Reading side-chain changes in a minibinder against an SCP2 domain-containing protein

The target is a bacterial SCP2 domain-containing protein.

Target sequence: MAEVIDLEGFRRKLAADQAFRTWLARFKEQFGPETRLQDLSPHTLLYLASPGEDNLYVYFDLIMGAQGLGGSVRFRLDDLDYTVKLKIMDTAFALVDRVRFEVMRRLGWVDAAPGMDTPLIELVQQAWRKGTAFVRELPQLSARHPEFEGYRSLHPMDQAVFLRRLIPRAVSQFRAQLEEKQSD

Starting binder sequence: MEAEELLKMIDEILKNPDIDEVPRLRVEILKPIVEEYAGKITIEKAFMKKQVFYKKLARLKRERRRRQ

The two are predicted to dock like this:
């Protein structure tokens, strides 16, 4: 070998190349093994947080690449075992929550979002491995949020429901802010 | 895989009466996610559907721990 290579770093690069192959075409942006949730452009983040016919496939492509199952769901999913398909969907659901909590962070509604500093490839691997434990990691509402006092008085399970009820408002407000900037 | 194929698969799983309550509830949570991302329902409607099942799931897991 002509050069010293970090074998783990090389494997992460290969996984990222597979996982992000279709993302470049869709978002016209570069993604790599160290691309973190907090590194996503506002437009990419909004797309991932928003509903749409093709949006879920973006998550599936990321997951399949990160898990070494292929680079595109459109070519590989019919060959996958039933239980693997369910695991891909479970993992996608967990990541959607992370993306939507990052939207809240960018609005200033939470001070930190779970996984904001974690590379997307690693987040997939954590969600896949941890399952329910990953889904239980929730942000805390910021003390500056107008509804903080009501939130802080709730039992933890009700705090989780409260945060999830904010998701539609957060996505809608984030979209409006991006559209408003475009008009300038 | 198109969202309609995913929804068909979800519906087939939910028709099986032998599936344990915990896996069943997890699949029931997945359905509104796929429907939302396919554009069939709003984020608000998907949220309301998911909350029913999240609450059931949390209660069921707590009850099973006490019975162990």
């Amino acid at each position: 070998m002509a050069e010293v290579i970090d074998l783990e770093g090389f494997r992460r690069k290969l996984a990222a190349d597979q996982a992000f192959r279709t993302w470049l075409a869709r978002f016209k942006e570069q993604f790599g093994p160290e691309t973190r949730l907090q590194d996503l452009s506002p437009h990419t983040l909004l797309y991932l947080a928003s509903p749409g016919e093709d949006n879920l496939y973006v998550y599936f492509d990321l997951i399949m690449g990160a898990q070494g199952l292929g680079g595109s769901v459109r070519f590989r999913l019919d060959d996958l075992d039933y239980t693997v398909k369910l695991k891909i969907m479970d993992t996608a659901f967990a990541l959607v929550d992370r993306v939507r909590f990052e939207v809240m962070r960018r609005l200033g509604w939470v001070d930190a979002a779970p996984g904001m500093d974690t590379p997307l490839i690693e987040l997939v691997q954590q969600a896949w491995r941890k399952g329910t434990a990953f889904v239980r990691e929730l942000p805390q509402l910021s003390a500056r949020h107008p509804e903080f006092e009501g939130y802080r008085s709730l039992h933890p399970m009700d705090q989780a429901v409260f945060l999830r009820r904010l998701i539609p408002r957060a996505v809608s407000q984030f979209r409006a802010q991006l559209e408003e900037k475009q008009s300038d | 895989m198109e969202a309609e194929e995913l929804l068909k698969m979800i519906d087939e799983i939910l028709k099986n009466p032998d599936i344990d309550e915990v896996p069943r509830l997890r699949v029931e949570i997945l359905k509104p996610i796929v429907e939302e991302y396919a554009g069939k329902i709003t984020i608000e409607k998907a949220f309301m559907k998911k909350q029913v099942f999240y609450k059931k799931l949390a209660r069921l897991k707590r009850e099973r721990r006490r019975r162990q």

All structures and shifts in binding described here come from computation, not measurement.

The first candidate makes the changes L6Q and Y54V in the starting binder, its parent. L6, in binder helix 1, rests against target F60 and M89, while Y54, in helix 3, grazes target V135. Is predicted binding preserved, improved or reduced?

Result: Greatly reduced. The candidate cannot be placed reliably on the target. A polar glutamine probably suits the greasy F60 and M89 surface poorly, though Y54V may contribute.

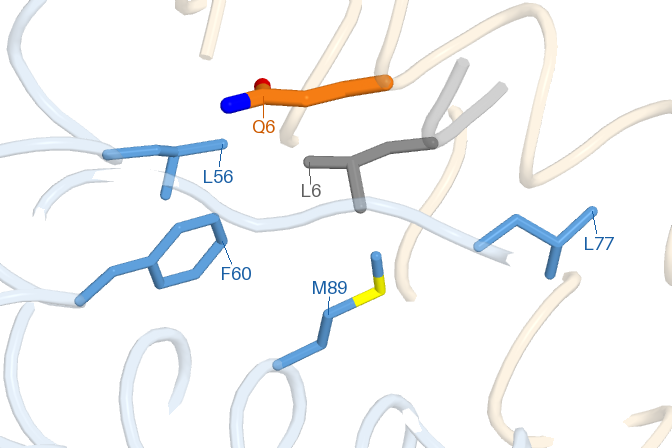
L6Q beside target L56, F60, L77 and M89, with the old side chain gray, the new one orange and target residues blue. Here and below, any dashes link polar atoms that lie close in one sampled model; the text counts only contacts that most of the models share.

Binder I43, in helix 3, sits against target P51, P168 and V171. True or false: with I43K, the binder is no longer expected to bind as well as the parent.

Result: True, by a wide margin, and no dependable complex emerges. Burying a charge among these nonpolar residues is likely costly.

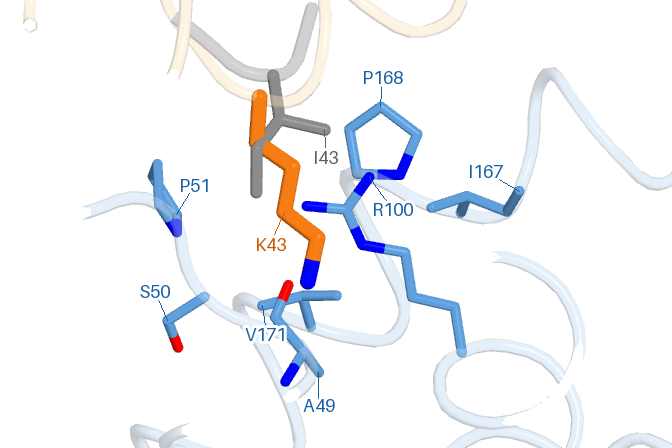
I43K laid onto the parent's pose, near target P51, R100, P168 and V171.

Binder Y37, in helix 2, lies among target P51, N55, L56, V96 and R100 and hydrogen-bonds to the target backbone. Compare the parent with a candidate combining Y37D and I43L, both beside target P51: which is predicted to bind more tightly?

Result: The parent, by far. The candidate's placement is uncertain. Aspartate is probably too short to replace the ring's packing, but the effect of I43L cannot be separated out.

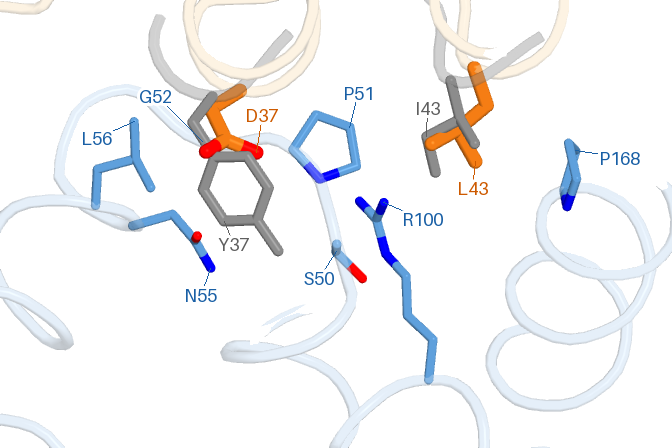
Y37D and I43L with target P51, N55, L56, R100 and P168.

Binder I10, in helix 1, touches target M89, and E36, in helix 2, forms a salt bridge with target R100. In which direction do I10M and E36Q shift predicted affinity?

Result: Steeply downward, with no trustworthy pose to inspect. Glutamine lacks the charge for that salt bridge, and flexible methionine may pack less firmly than isoleucine. Either could matter.

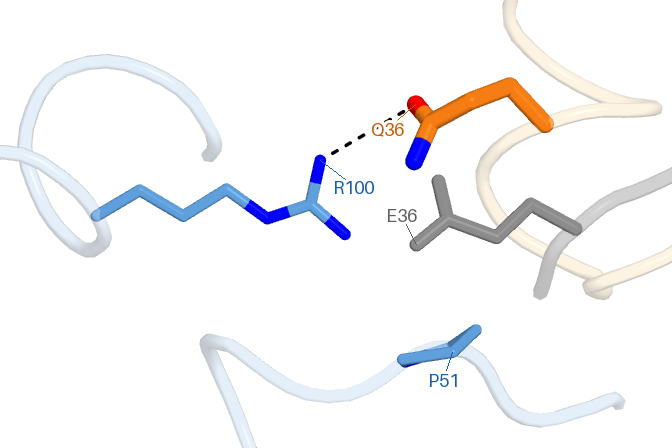
E36Q beside target P51 and R100.

Binder L30, in helix 2, lies against target M89 and D90. Is a candidate pairing L30M with Y37D, at the tyrosine beside target P51, predicted to improve on the parent?

Result: No, it is a step backward, and its contacts cannot be read with confidence. Both candidates carrying Y37D fall behind, which casts suspicion on aspartate without isolating it.

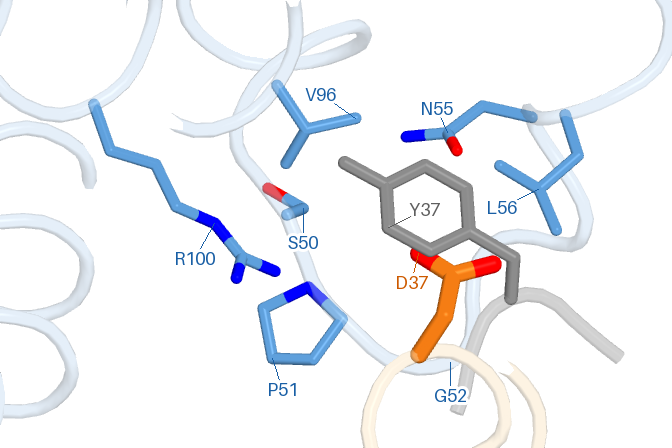
Y37D among target P51, N55, L56, V96 and R100.

Binder E2, in the opening loop, only brushes target Y57, and V34, in helix 2, has no consistent partner. Is predicted binding preserved, improved or reduced following E2S and V34L?

Result: Improved, and this candidate becomes the parent. L34 reaches target F93, while S2 lightly touches target E53 and Y57. The gain may come from extra nonpolar packing, from removing a negative charge near E53, or from both.

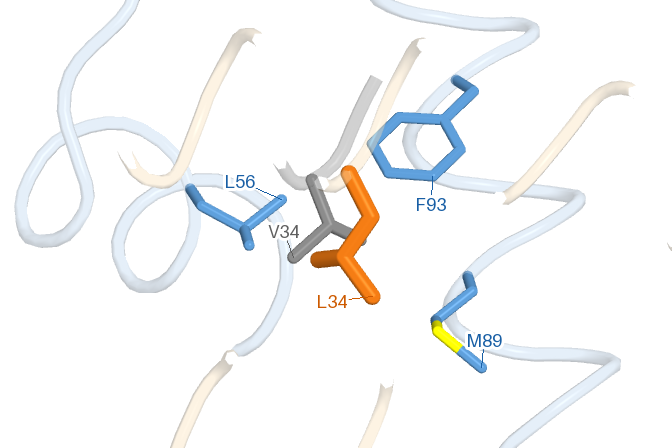
V34L with target L56, M89 and F93.

Binder V27, in helix 2, makes no lasting contact with the target. True or false: with V27A, predicted binding falls below the parent's.

Result: False; it is predicted to bind far better, and V27A is carried forward. The binder shifts, bringing A27 against target L86, M1 against target E53 and Y57, and M9 against target L77. Trimming the branched valine plausibly lets the helix settle more snugly, so even a residue without steady contacts may be in the way.

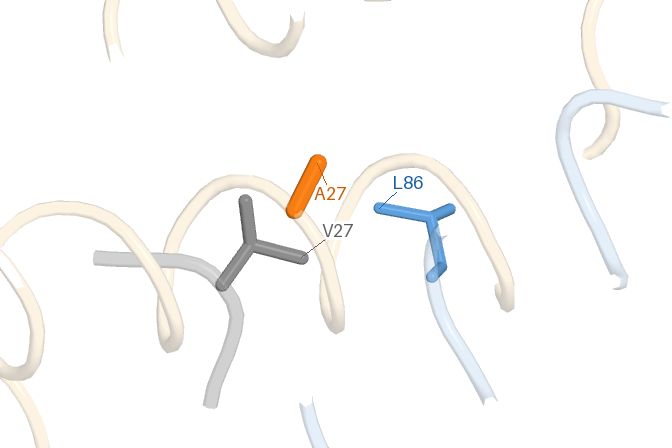
V27A beside target L86.

In this new parent, Y37 touches target P51, L56 and F93, and E44, in helix 3, forms a salt bridge with target R165. Which is expected to bind more tightly, the parent or a candidate with Y37V and E44K?

Result: The parent, by a large margin. V37 hardly reaches F93, and K44 lies against target V161 without the salt bridge. Lost packing and a reversed charge near an arginine are both plausible causes.

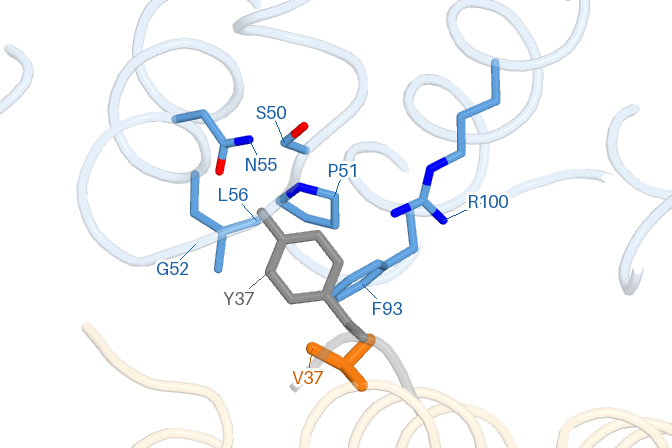
Y37V with target P51, L56, F93 and R100.

Binder L30 now nestles against target L86, M89 and D90. Which way does L30V move predicted affinity?

Result: Downward. V30 keeps M89 and D90 but loses L86, and new contacts along binder helix 3 do not compensate. This lone change suggests that leucine's reach matters, although valine is also less comfortable in a helix.

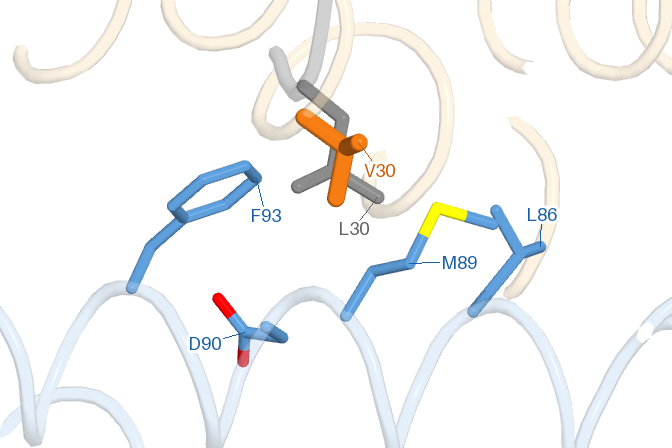
L30V against target L86, M89, D90 and F93.

In binder helix 2, R26 forms a salt bridge with target D90, and A27 touches target L86. Are R26L and A27T together predicted to be an improvement on the parent?

Result: No, they are a long step backward. L26 finds no stable partner, while T27 still meets L86. The lost charge pair may matter, and threonine, branched like valine, may restore the crowding that alanine seemed to relieve.

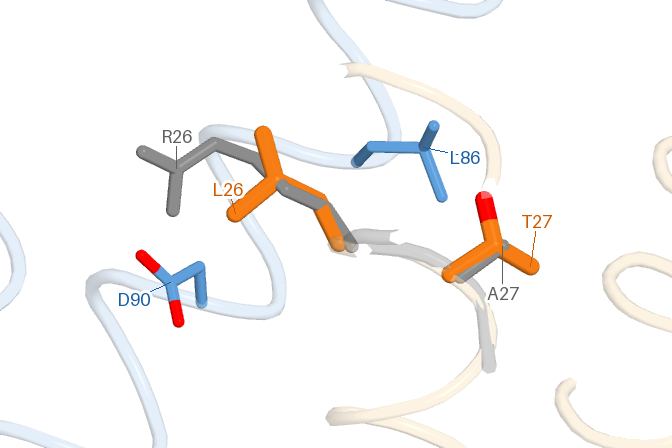
R26L and A27T beside target L86 and D90.

Binder M9, in helix 1, lies across target L77, K85 and M89, while R26 pairs with target D90. Following M9K and R26A, is modelled binding preserved, improved or reduced?

Result: Sharply reduced. K9 trades methionine's packing for a salt bridge with target D78, and A26 loses touch with the target. The new charge pair apparently cannot repay what the two changes remove.

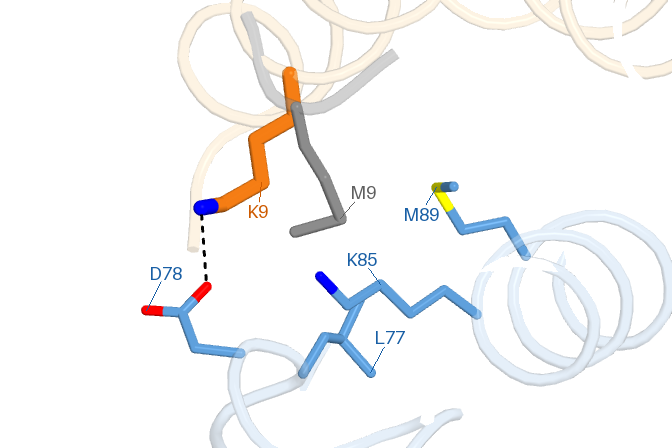
M9K with target L77, D78, K85 and M89.

The parent's Y37 covers target P51, L56 and F93. True or false: with Y37E, the binder is predicted to hold the target less well.

Result: False; predicted binding is about the same, and the parent stays. E37 keeps P51 and F93 and adds a salt bridge with target R100, which may offset the lost ring. Glutamate is one carbon longer than aspartate and may reach farther, though the Y37D candidates had a different parent and accompanying changes.

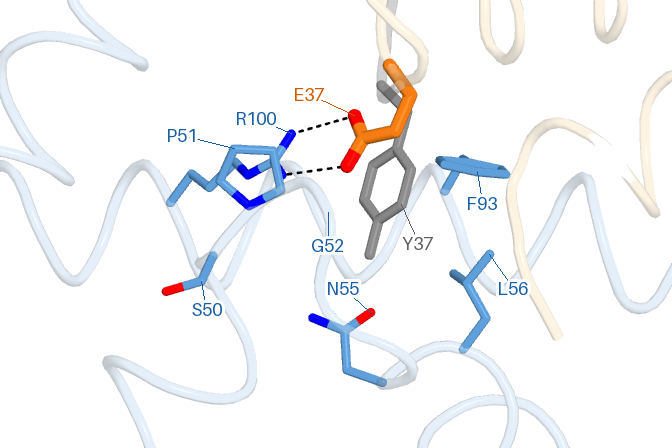
Y37E among target P51, L56, F93 and R100.

Binder I10 and L30 both touch target M89, with L30 also meeting target L86 and D90. Compare the parent with a candidate carrying I10A and L30F: which has the tighter predicted binding?

Result: The parent, by a long way. A10 falls short of M89. F30 keeps leucine's partners, but binder A27 parts from L86. A gap at position 10, a bulky ring propping the helix away, or both could be responsible.

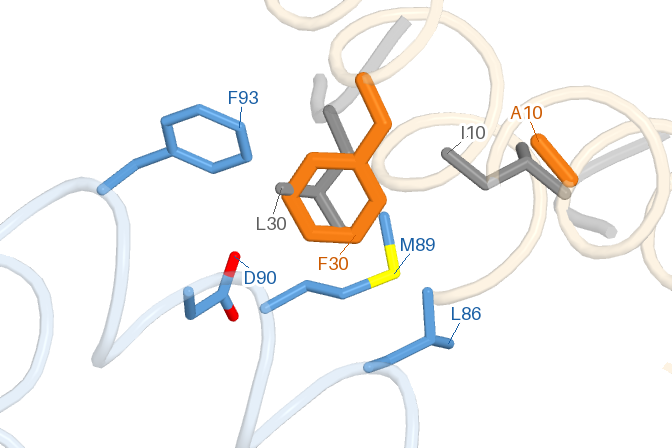
L30F and I10A with target L86, M89, D90 and F93.

Binder I19, in the loop after helix 1, leans on target Y82, and R26 bridges to target D90. In which direction should I19G and R26N shift affinity?

Result: Downward; predicted affinity drops heavily. G19 loses Y82, N26 scarcely reaches D90, and the binder shifts. Glycine may also loosen the loop. Each replacement of R26 has fared badly, but always alongside another change.

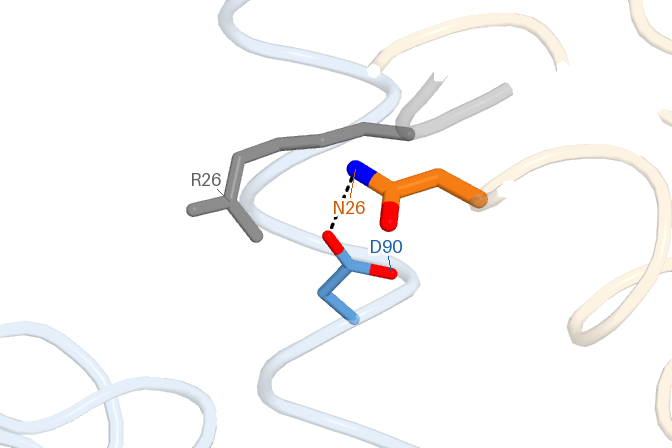
R26N beside target D90.

Binder S2 touches target E53 and shares a backbone hydrogen bond with it, while F47, in helix 3, rests on target M157 and V161. Is a candidate with S2L and F47L predicted to beat the parent?

Result: No, it falls far behind. L2 moves onto target L56, Y57 and F60, and L47 onto target R164. Those contacts seem not to replace the backbone bonds to E53 or the phenylalanine's packing.

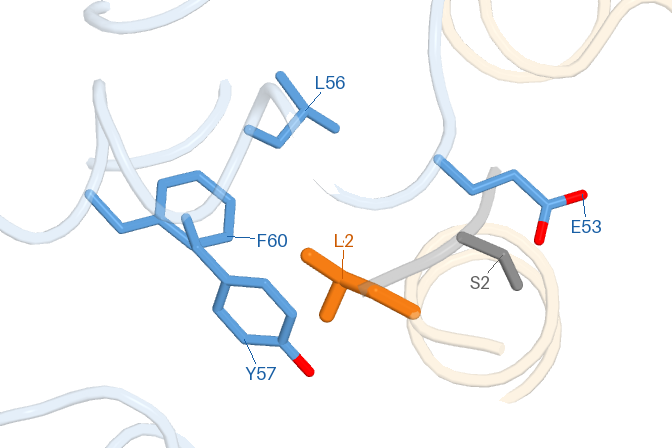
S2L with target E53, L56, Y57 and F60.

At the binder's tip, M1 makes backbone hydrogen bonds to target E53 and Y57 and lies against target Y57 and L77. Binder I19 touches target Y82. Do M1E and I19T preserve, improve or reduce predicted binding?

Result: They reduce it greatly. E1 loses those hydrogen bonds and sits close to the similarly charged E53, while T19 still touches Y82. Repulsion and lost anchoring offer a likely explanation, though the more polar threonine may contribute.

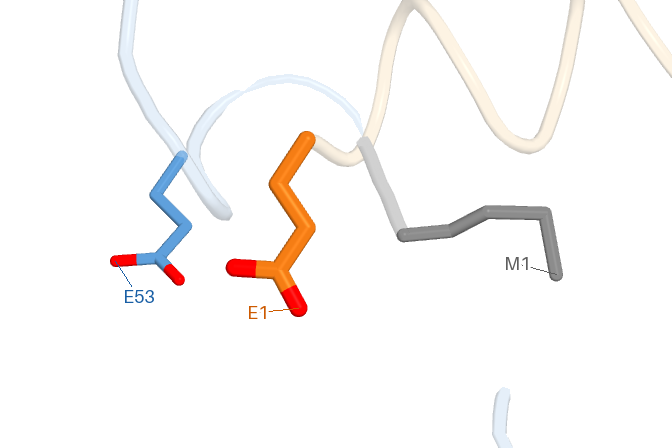
M1E near target E53, with the parent laid onto the new pose.

Binder S2 bonds to the backbone of target E53, and Y37 contacts target P51, L56 and F93. True or false: with S2T and Y37N, expected binding no longer matches the parent's.

Result: True, it is predicted to bind less well. T2 merely skims target D54. N37 keeps F93 and hydrogen-bonds to target G52 and R100, but gives up P51 and L56. The cost may lie in asparagine's shorter reach or in the disturbed opening loop.

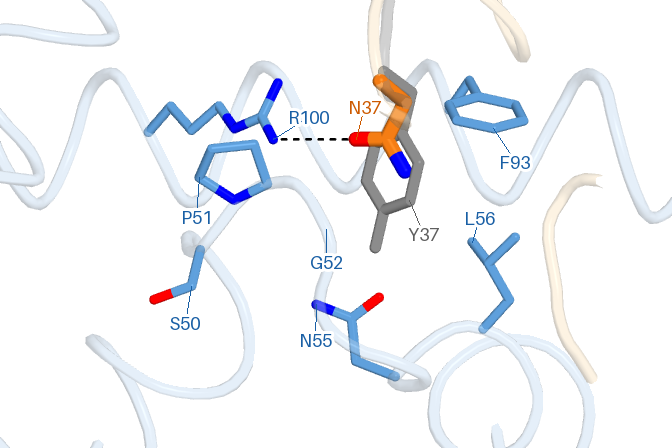
Y37N among target P51, G52, L56, F93 and R100.

In binder helix 2, P23 touches target Y82 and L34 touches target F93. Compare the parent with a candidate carrying P23D and L34V: which is predicted to bind more tightly?

Result: The candidate, and both changes are kept. D23 lies against target Y82, T83 and L86 and hydrogen-bonds to T83, while V34 still reaches F93. Binder D20 gains a backbone hydrogen bond to Y82, although R26 loses its salt bridge and A27 its contact with L86. The new polar contacts plausibly explain the gain, but neither change is tested alone.

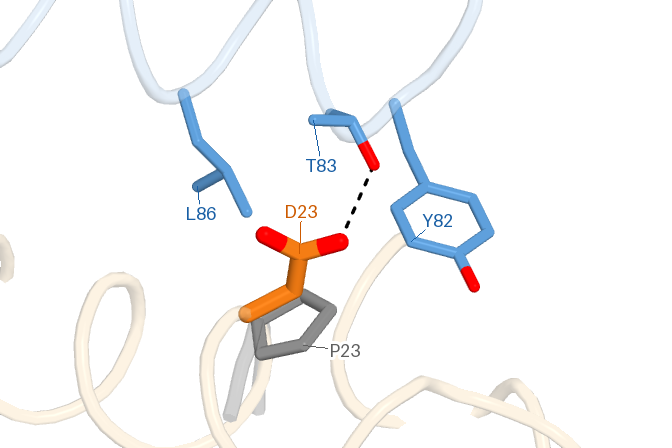
P23D beside target Y82, T83 and L86.

This candidate is the best overall and is predicted to bind far better than the start. It carries E2S, P23D and V27A, with position 34 back at valine.

Final binder sequence: MSAEELLKMIDEILKNPDIDEVDRLRAEILKPIVEEYAGKITIEKAFMKKQVFYKKLARLKRERRRRQ

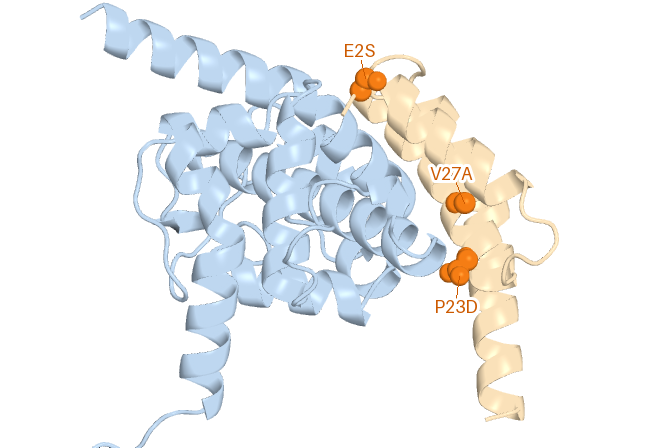
The final complex, with the target pale blue, the binder pale orange and side chains that differ from the start as orange spheres.

The predictions favor a nonpolar binder face, built from L6, M9, I10, I13, L30, I33 and V34, over target F60, L77, L86, M89 and F93. The clearest preferences, each from a lone change, are for small alanine over valine at binder position 27, leucine over valine at 30, and isoleucine over lysine at 43. Position 34 appears to accept valine or leucine. Position 37 seems to need a side chain that spans target P51 and F93, as tyrosine and glutamate both do.

Around that face, the evidence comes from paired changes and is less certain. The favored binder has M1 and a small S2 beside target E53, nonpolar I19 on target Y82, and D23 hydrogen-bonded to target T83. It also sets acidic E44 against target R165 and aromatic F47 on target M157 and V161. Keeping binder R26 looks prudent, although the best design does without its salt bridge.

The predictions argue against polar or shortened side chains in the nonpolar face, added bulk opposite target L86, short side chains at binder position 37, and a negative charge beside target E53.